Substitutions in a minibinder against a Burkholderiaceae response regulatory domain protein

A lone tryptophan was the only aromatic residue at the site, among leucines, alanines, arginines and glutamates. It belonged to the target, a response regulatory domain-containing protein from Burkholderiaceae.

Target sequence: MHDKTVCIIDDEMAMRQSLESLVRSMGVRVRLYASAEAFLEQGRSGPLHCIVCDIQMQRMSGIELLACLRAGRCDVPVIFVTAHPSARRLLEARRLGAMCVLEKPFDPRELVQWLMRALARC

Starting binder: SPSSSSKYLIQLLKAGFQLLGNPGNPESLEKFKRKYAKLMKKADPEERKELEKAYKETMAEYKKLQA

Modelled complex:
Amino acid sequence: MHDKTVCIIDDEMAMRQSLESLVRSMGVRVRLYASAEAFLEQGRSGPLHCIVCDIQMQRMSGIELLACLRAGRCDVPVIFVTAHPSARRLLEARRLGAMCVLEKPFDPRELVQWLMRALARC
Amino acid sequence: SPSSSSKYLIQLLKAGFQLLGNPGNPESLEKFKRKYAKLMKKADPEERKELEKAYKETMAEYKKLQA
């Protein structure tokens, strides 16, 4: 587990910190980004086994980030979180191959289960 | 469209993620089918068209995972 790395991408600091604490409690390395652009600039080097990403971010959305990753043939598992699910976003997330979409506030145990599933693929 | 009745479609799509994320669990398929049936009973005709399309797409993907 400690050789696994999860990137957390969320523009809200409190959420990033909460997700970081949860993922670190699993014995997993964590990298934090406040935006999709920051992740694309700095987060693509090195080992990466899962992304936990907010859908609604100001410049590039999480959906747009996923589309970028898949267009570049990056198959990393992506777990979305969102305060405002919509059918359109869920459909796009599924069609792009997101592992799941969790509605905030979500049960932390559900996120842990999805993370375990994602990390087992590695 | 005004007051999109996406409430049922969102519920089905969430259930679809559970199915596709755990396709080896036999309960996953049963739960998904039950959810679809319940939502179809509640939905109006336009909502049923959306639900049926999403159901068929999810089932097609599920079958690929079972190959």
């Amino acid at each position: 587990m400690h050789d696994k790395t999860v990137c957390i991408i969320d523009d809200e600091m409190a959420m990033r910190q909460s997700l970081e604490s949860l993922v670190r409690s699993m014995g997993v390395r964590v990298r934090l980004y406040a935006s999709a652009e920051a992740f694309l600039e700095q987060g693509r080097s090195g080992p990466l086994h899962c992304i936990v990403c907010d859908i609604q971010m100001q410049r590039m959305s999480g959906i747009e980030l996923l589309a970028c990753l898949r267009a570049g043939r990056c198959d990393v598992p992506v777990i979305f979180v969102t305060a405002h699910p919509s059918a359109r976003r869920l459909l796009e997330a599924r069609r792009l191959g997101a592992m799941c979409v969790l509605e905030k506030p979500f049960d932390p145990r559900e996120l842990v289960q999805w993370l375990m599933r994602a990390l087992a693929r590695c | 469209s005004p007051s999109s009745s996406s409430k049922y479609l969102i519920q089905l799509l969430k259930a679809g993620f559970q199915l596709l994320g755990n396709p080896g669990n036999p309960e996953s398929l049963e739960k998904f089918k039950r959810k679809y049936a319940k939502l179809m009973k509640k939905a109006d005709p336009e909502e049923r068209k959306e639900l049926e399309k999403a159901y068929k797409e999810t089932m097609a993907e599920y079958k690929k995972l079972q190959a």

The binder had 67 residues, so every residue numbered 85 or higher here is the target's. Each round was compared with the parent sequence, the best design up to that point. All structures and effects were computed, and none was confirmed by experiment.

Round 1. Lysine in place of Phe17 and tryptophan in place of Leu20 greatly reduced predicted binding. In the parent's first helix, Phe17 lay against target Leu90, Ala93, Arg94, Met99, Cys100 and Val101, and Leu20 against Arg94. The variant could not be placed reliably. A charge in that largely nonpolar patch was a plausible cause, although the bulky tryptophan may have contributed.

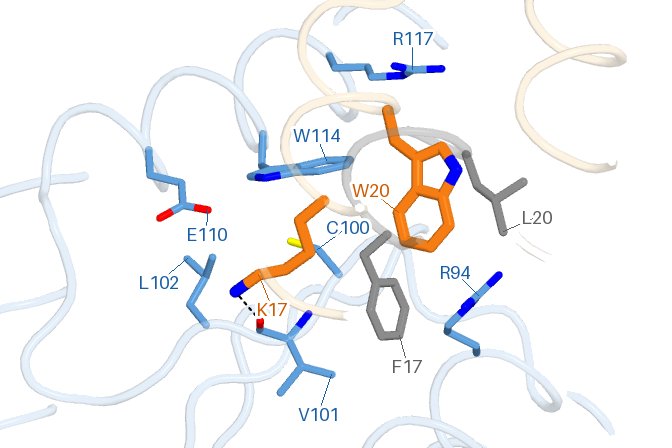
Lysine in place of Phe17 and tryptophan in place of Leu20, old side chains gray and new ones orange, with target residues including Arg94, Val101 and Trp114 in blue. Each close-up shows one of several predicted models, with close polar atoms joined by dashes; the discussion ignores those that don't recur across predictions.

Round 2. The binder was altered by tryptophan in place of Phe17 and tyrosine in place of the loop residue Asn22. Its modelled grip was thereby loosened. Trp17 kept much of the patch and hydrogen-bonded to the target's Met99 backbone, while Tyr22 reached Gln113. However, binder Leu13 lost Ala87, and Leu20 and Glu57 both lost Arg94, suggesting that the larger ring displaced its neighbours.

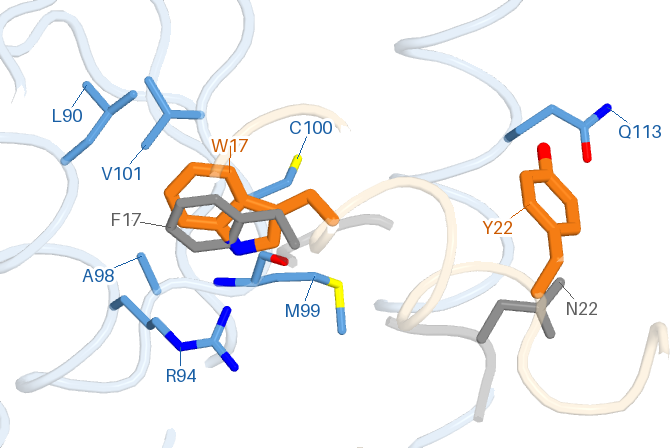
Tryptophan in place of Phe17 and tyrosine in place of Asn22, with target Leu90, Arg94, Met99 and Gln113.

Round 3. This round concerned methionine in place of Phe17 and histidine in place of Gln18: predicted binding worsened. The parent's Gln18 had hydrogen-bonded to target Glu110 and rested on Trp114, the site's tryptophan. No dependable pose emerged to show which substitution did the harm.

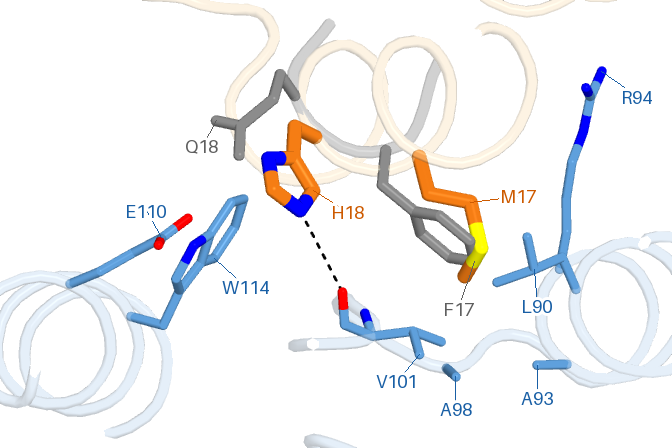
Methionine in place of Phe17 and histidine in place of Gln18, with target Leu90, Arg94, Glu110 and Trp114.

Round 4. What methionine in place of Phe17 did, together with glycine in place of Gln18, was reduce predicted binding. Met17 gained target Ala98 but gave up Leu90, Ala93 and Met99. Gly18 lost the Glu110 hydrogen bond and only grazed Trp114. A flexible chain probably filled the patch less well than a flat ring, and glycine may also have weakened the helix.

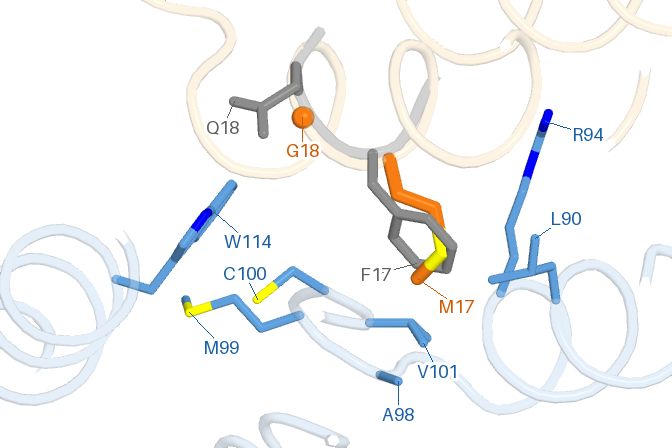
Methionine in place of Phe17 and glycine in place of Gln18, with target Arg94, Ala98, Val101 and Trp114.

Round 5. The binder received asparagine in place of Leu13 and tryptophan in place of Glu57. Its computed grip loosened sharply. Leu13 had nestled against target Ala87, Leu90 and Leu91, while Glu57, in the third helix, formed a salt bridge with Arg94. The new pose was uncertain, but removing both a hydrophobic contact and a charge pair could explain the loss.

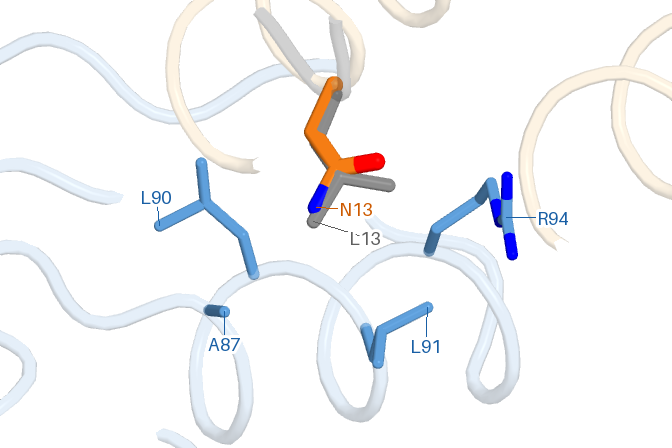
Asparagine in place of Leu13, laid onto the parent's pose, with target Ala87, Leu90, Leu91 and Arg94.

Round 6. Next came tyrosine in place of Ile10 and isoleucine in place of Thr58: modelled binding worsened. Ile10 had touched target Ser86 and Ala87, whereas Tyr10 met Pro85, Leu102, Glu103 and the Val101 backbone in a shifted pose. Binder Lys14 switched its salt bridge from Glu103 to Glu110, and Ile58 lacked the hydroxyl for threonine's hydrogen bond to Arg94. The new contacts apparently did not repay those lost.

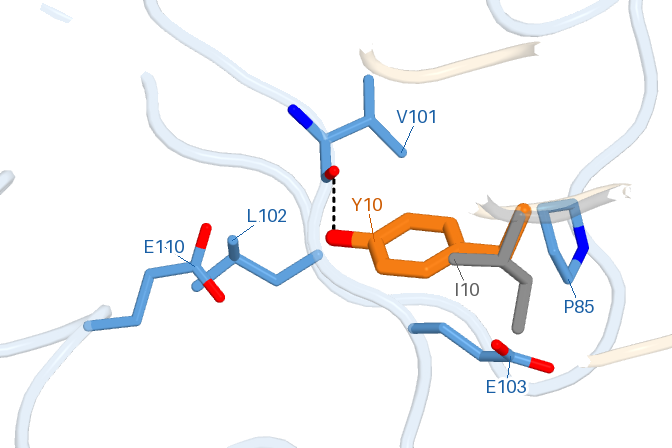
Tyrosine in place of Ile10, with the old binder laid onto the new pose beside target Pro85, Val101, Leu102 and Glu103.

Round 7. What tyrosines in place of Ser6 and Glu57 did, basically, was cut predicted binding severely. Ser6, early in the first helix, had only brushed target Ala87. With no trustworthy pose, crowding there and loss of the acid facing Arg94 both remained possible explanations.

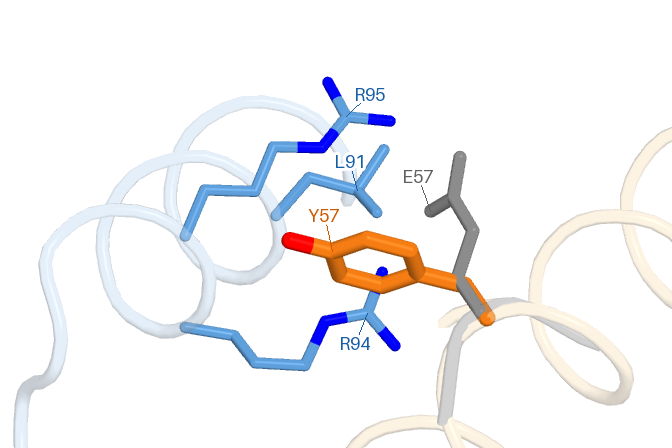
Tyrosine in place of Glu57, laid onto the parent's pose, with target Leu91, Arg94 and Arg95.

Round 8. The binder was altered by aspartate in place of Ser6 and lysine in place of Ile10. Its predicted grip was thereby tightened. Asp6 settled against target Ala87. Lys10 kept the Ser86 and Ala87 contacts, added Leu90 and hydrogen-bonded to the Pro85 backbone, and binder Lys14 also gained Leu90. Lysine's long stem and polar tip seemed suited to this edge of the site, though the two substitutions were not separated. Both were carried forward as the new parent sequence.

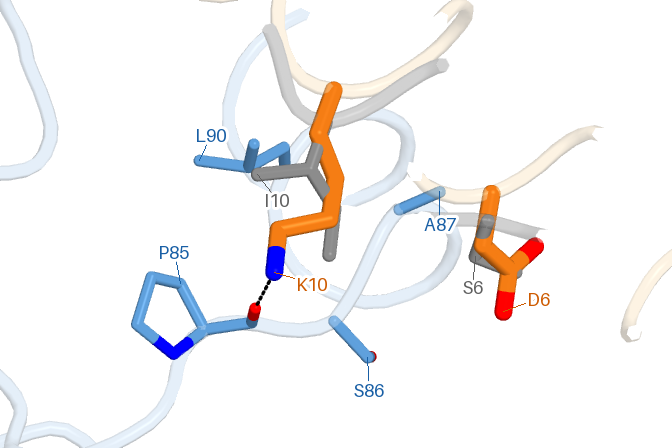
Lysine in place of Ile10 and aspartate in place of Ser6, with target Pro85, Ser86, Ala87 and Leu90.

Round 9. The substitutions here were glycine in place of Leu9 and glutamate in place of Lys10: computed binding worsened greatly. Both positions lost target Ala87, and glutamate could not donate the hydrogen bond to Pro85. Target Arg94 traded binder Glu57 for Glu61 and other contacts. Weaker packing along the start of the first helix probably outweighed those gains.

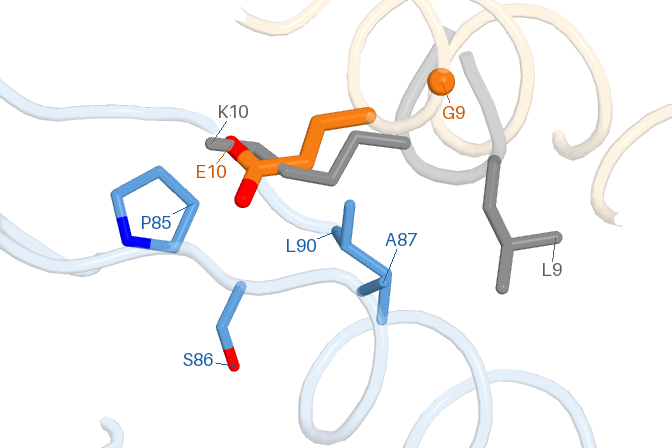
Glutamate in place of Lys10 and glycine in place of Leu9, with target Pro85, Ser86, Ala87 and Leu90.

Round 10. Isoleucine in place of Asp6 and phenylalanine in place of Leu13 reduced predicted binding by a wide margin. The parent's residues had both met target Ala87, and Leu13 also reached Leu90 and Leu91. That space may have been too tight for a ring, but the variant's placement was too uncertain to tell.

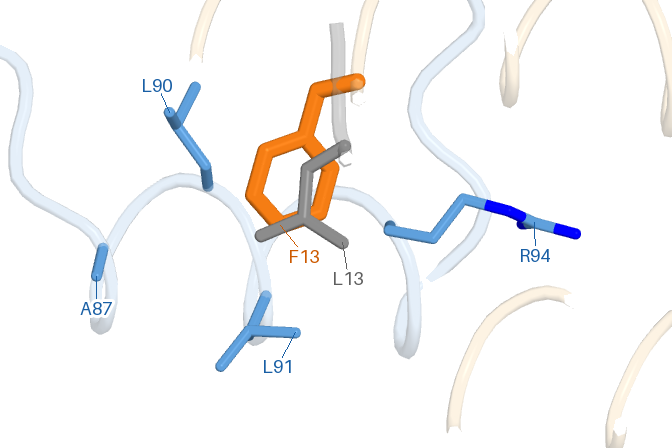
Phenylalanine in place of Leu13, with target Ala87, Leu90, Leu91 and Arg94.

Round 11. The third helix was given alanine in place of Lys49 and isoleucine in place of Thr58. The binder's expected grip became far looser. Lys49 had made no lasting target contact, while Thr58 had hydrogen-bonded to Arg94. Suspicion therefore fell on the missing hydroxyl, as in round 6, although no reliable pose supported it.

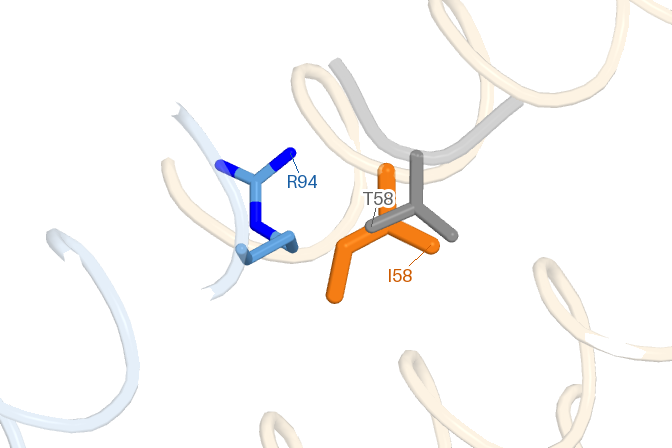
Isoleucine in place of Thr58, with target Arg94.

Round 12. This round concerned leucine in place of Lys10 and isoleucine in place of Glu57: predicted binding became much worse. Leu10 retained target Ser86 and Leu90 but lost Ala87 and the Pro85 hydrogen bond. Glu57 had paired with both Arg94 and Arg95 in this parent, whereas Ile57 merely leaned on Arg95. Nonpolar contact appeared a poor exchange for these polar interactions.

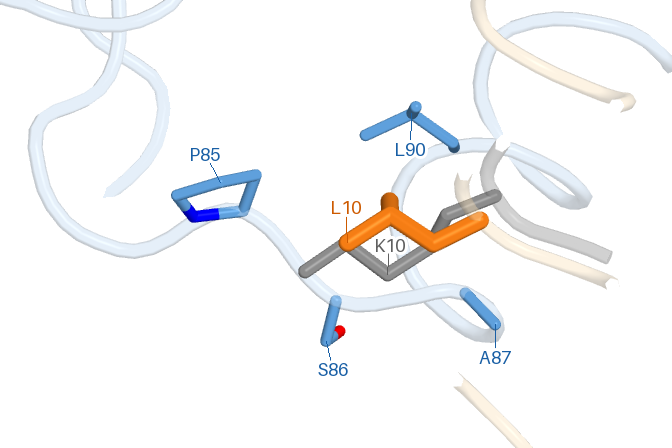
Leucine in place of Lys10, with target Pro85, Ser86, Ala87 and Leu90.

Round 13. What tryptophan in place of Leu13 and leucine in place of Gln18 did was lower modelled binding steeply. No convincing arrangement of the complex emerged. Gln18 had only skimmed target Glu110, Trp114 and Arg117 in this parent, so an oversized ring against Ala87, Leu90 and Leu91 seemed the likelier cause.

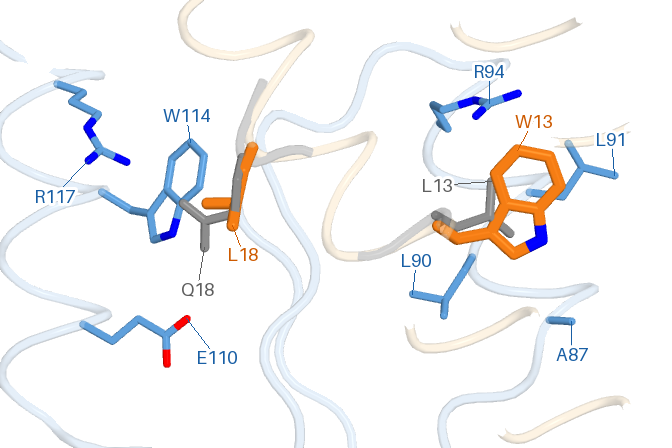
Tryptophan in place of Leu13 and leucine in place of Gln18, with target Leu90, Leu91, Glu110 and Trp114.

Round 14. The binder was altered by tyrosine in place of Leu13 and leucine in place of Phe17. Its predicted grip was thereby greatly loosened. One helical turn apart, the original pair had covered the target's nonpolar surface from Ala87 to Val101. The pose was unresolved, but reversing the aliphatic and aromatic positions plausibly spoiled the match in shape.

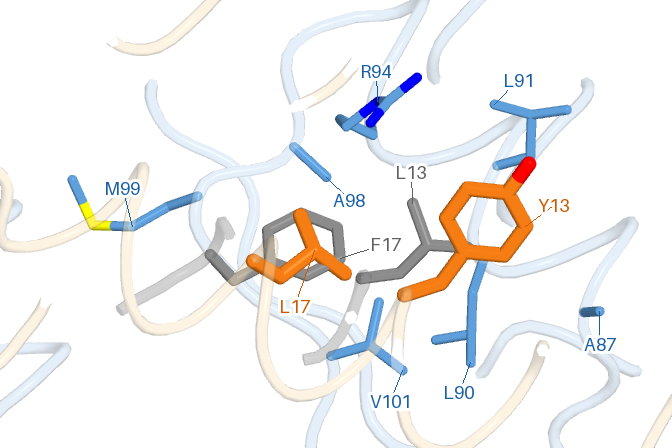
Leucine in place of Phe17 and tyrosine in place of Leu13, with target Ala87, Leu90, Arg94 and Val101.

Round 15. Next came methionine in place of Gln18 and aspartate in place of Leu20: predicted binding roughly held. Met18 lay against target Trp114, and Asp20 replaced leucine's packing on Arg94 with a salt bridge. Binder Glu57 lost its own bridge to that arginine, so the gains and losses may have cancelled. The parent sequence was retained.

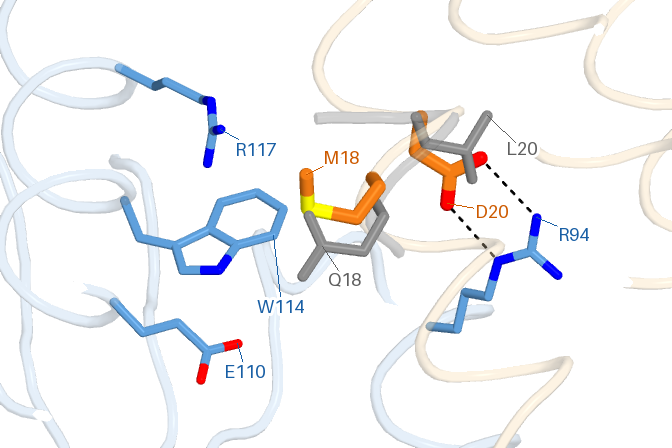
Methionine in place of Gln18 and aspartate in place of Leu20, with target Arg94, Glu110, Trp114 and Arg117.

Round 16. Methionine in place of Asp6 and tryptophan in place of Glu57 sharply reduced computed binding. Asp6 had rested on target Ala87, and Glu57 had faced Arg94 and Arg95. The new contacts could not be read with confidence, but the result fitted a preference for acid near those arginines.

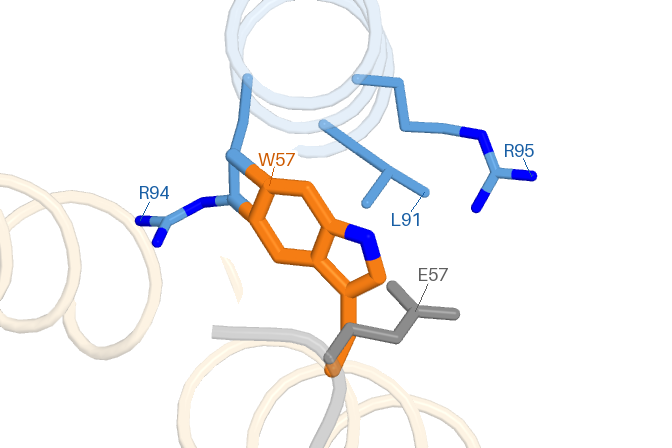
Tryptophan in place of Glu57, with target Leu91, Arg94 and Arg95.

Round 17. The binder received tyrosine in place of Lys14 and glutamate in place of Asn22. Its modelled grip was thereby tightened. Tyr14 stayed against target Leu90 and exchanged lysine's salt bridge to Glu103 for a hydrogen bond. Asn22 had hardly reached Arg117, whereas Glu22 lay along it and formed a salt bridge. The ring, the new charge pair or both could have helped, and both substitutions were kept.

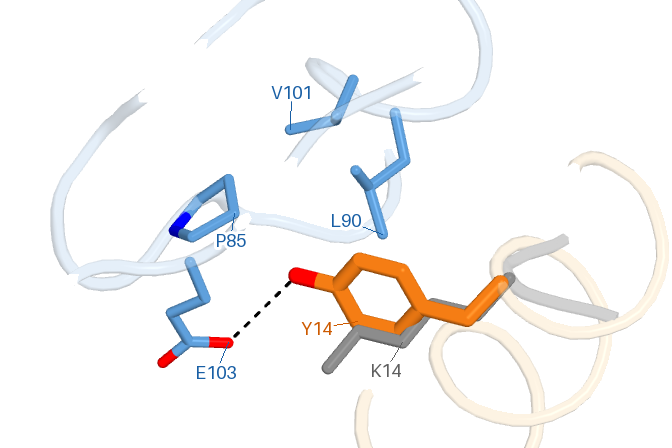
Tyrosine in place of Lys14, with target Pro85, Leu90, Val101 and Glu103.

The best design came from round 17 and carried Asp6, Lys10, Tyr14 and Glu22. Its interface was confidently modelled, and its predicted binding was far better than that of the starting binder.

Final sequence: SPSSSDKYLKQLLYAGFQLLGEPGNPESLEKFKRKYAKLMKKADPEERKELEKAYKETMAEYKKLQA

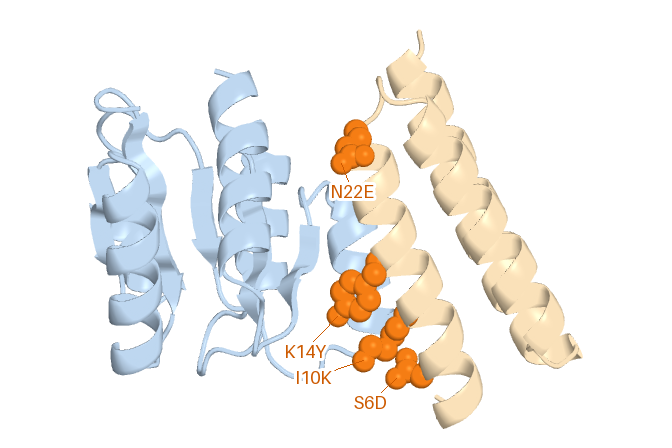
The whole final complex, with the target pale blue, the binder pale orange and the side chains that differ from the start as orange spheres.

The predictions favored a first helix with a closely fitted hydrophobic centre: Leu13 against target Ala87, Leu90 and Leu91, Phe17 against Ala93, Arg94 and Met99 through Val101, and Leu9 on Ala87. Around it they favored side chains that could both pack and make a polar bond, with Lys10 reaching the target's Pro85 backbone, Tyr14 reaching Glu103 and Glu22, in the loop, reaching Arg117. Aspartate suited position 6, while positions 18 and 20 tolerated at least one joint change. On the third helix, the preferred residues were Glu57 and Thr58, near target Arg94 and Arg95.

The predictions disfavored variants with a ring or asparagine at 13, any tested replacement of Phe17, glycine at 9 or 18, or a bulky uncharged residue at 57 or 58. Tyrosine, glutamate and leucine at 10 also accompanied losses. Because every substitution came with a partner, these preferences for single positions remained inferences.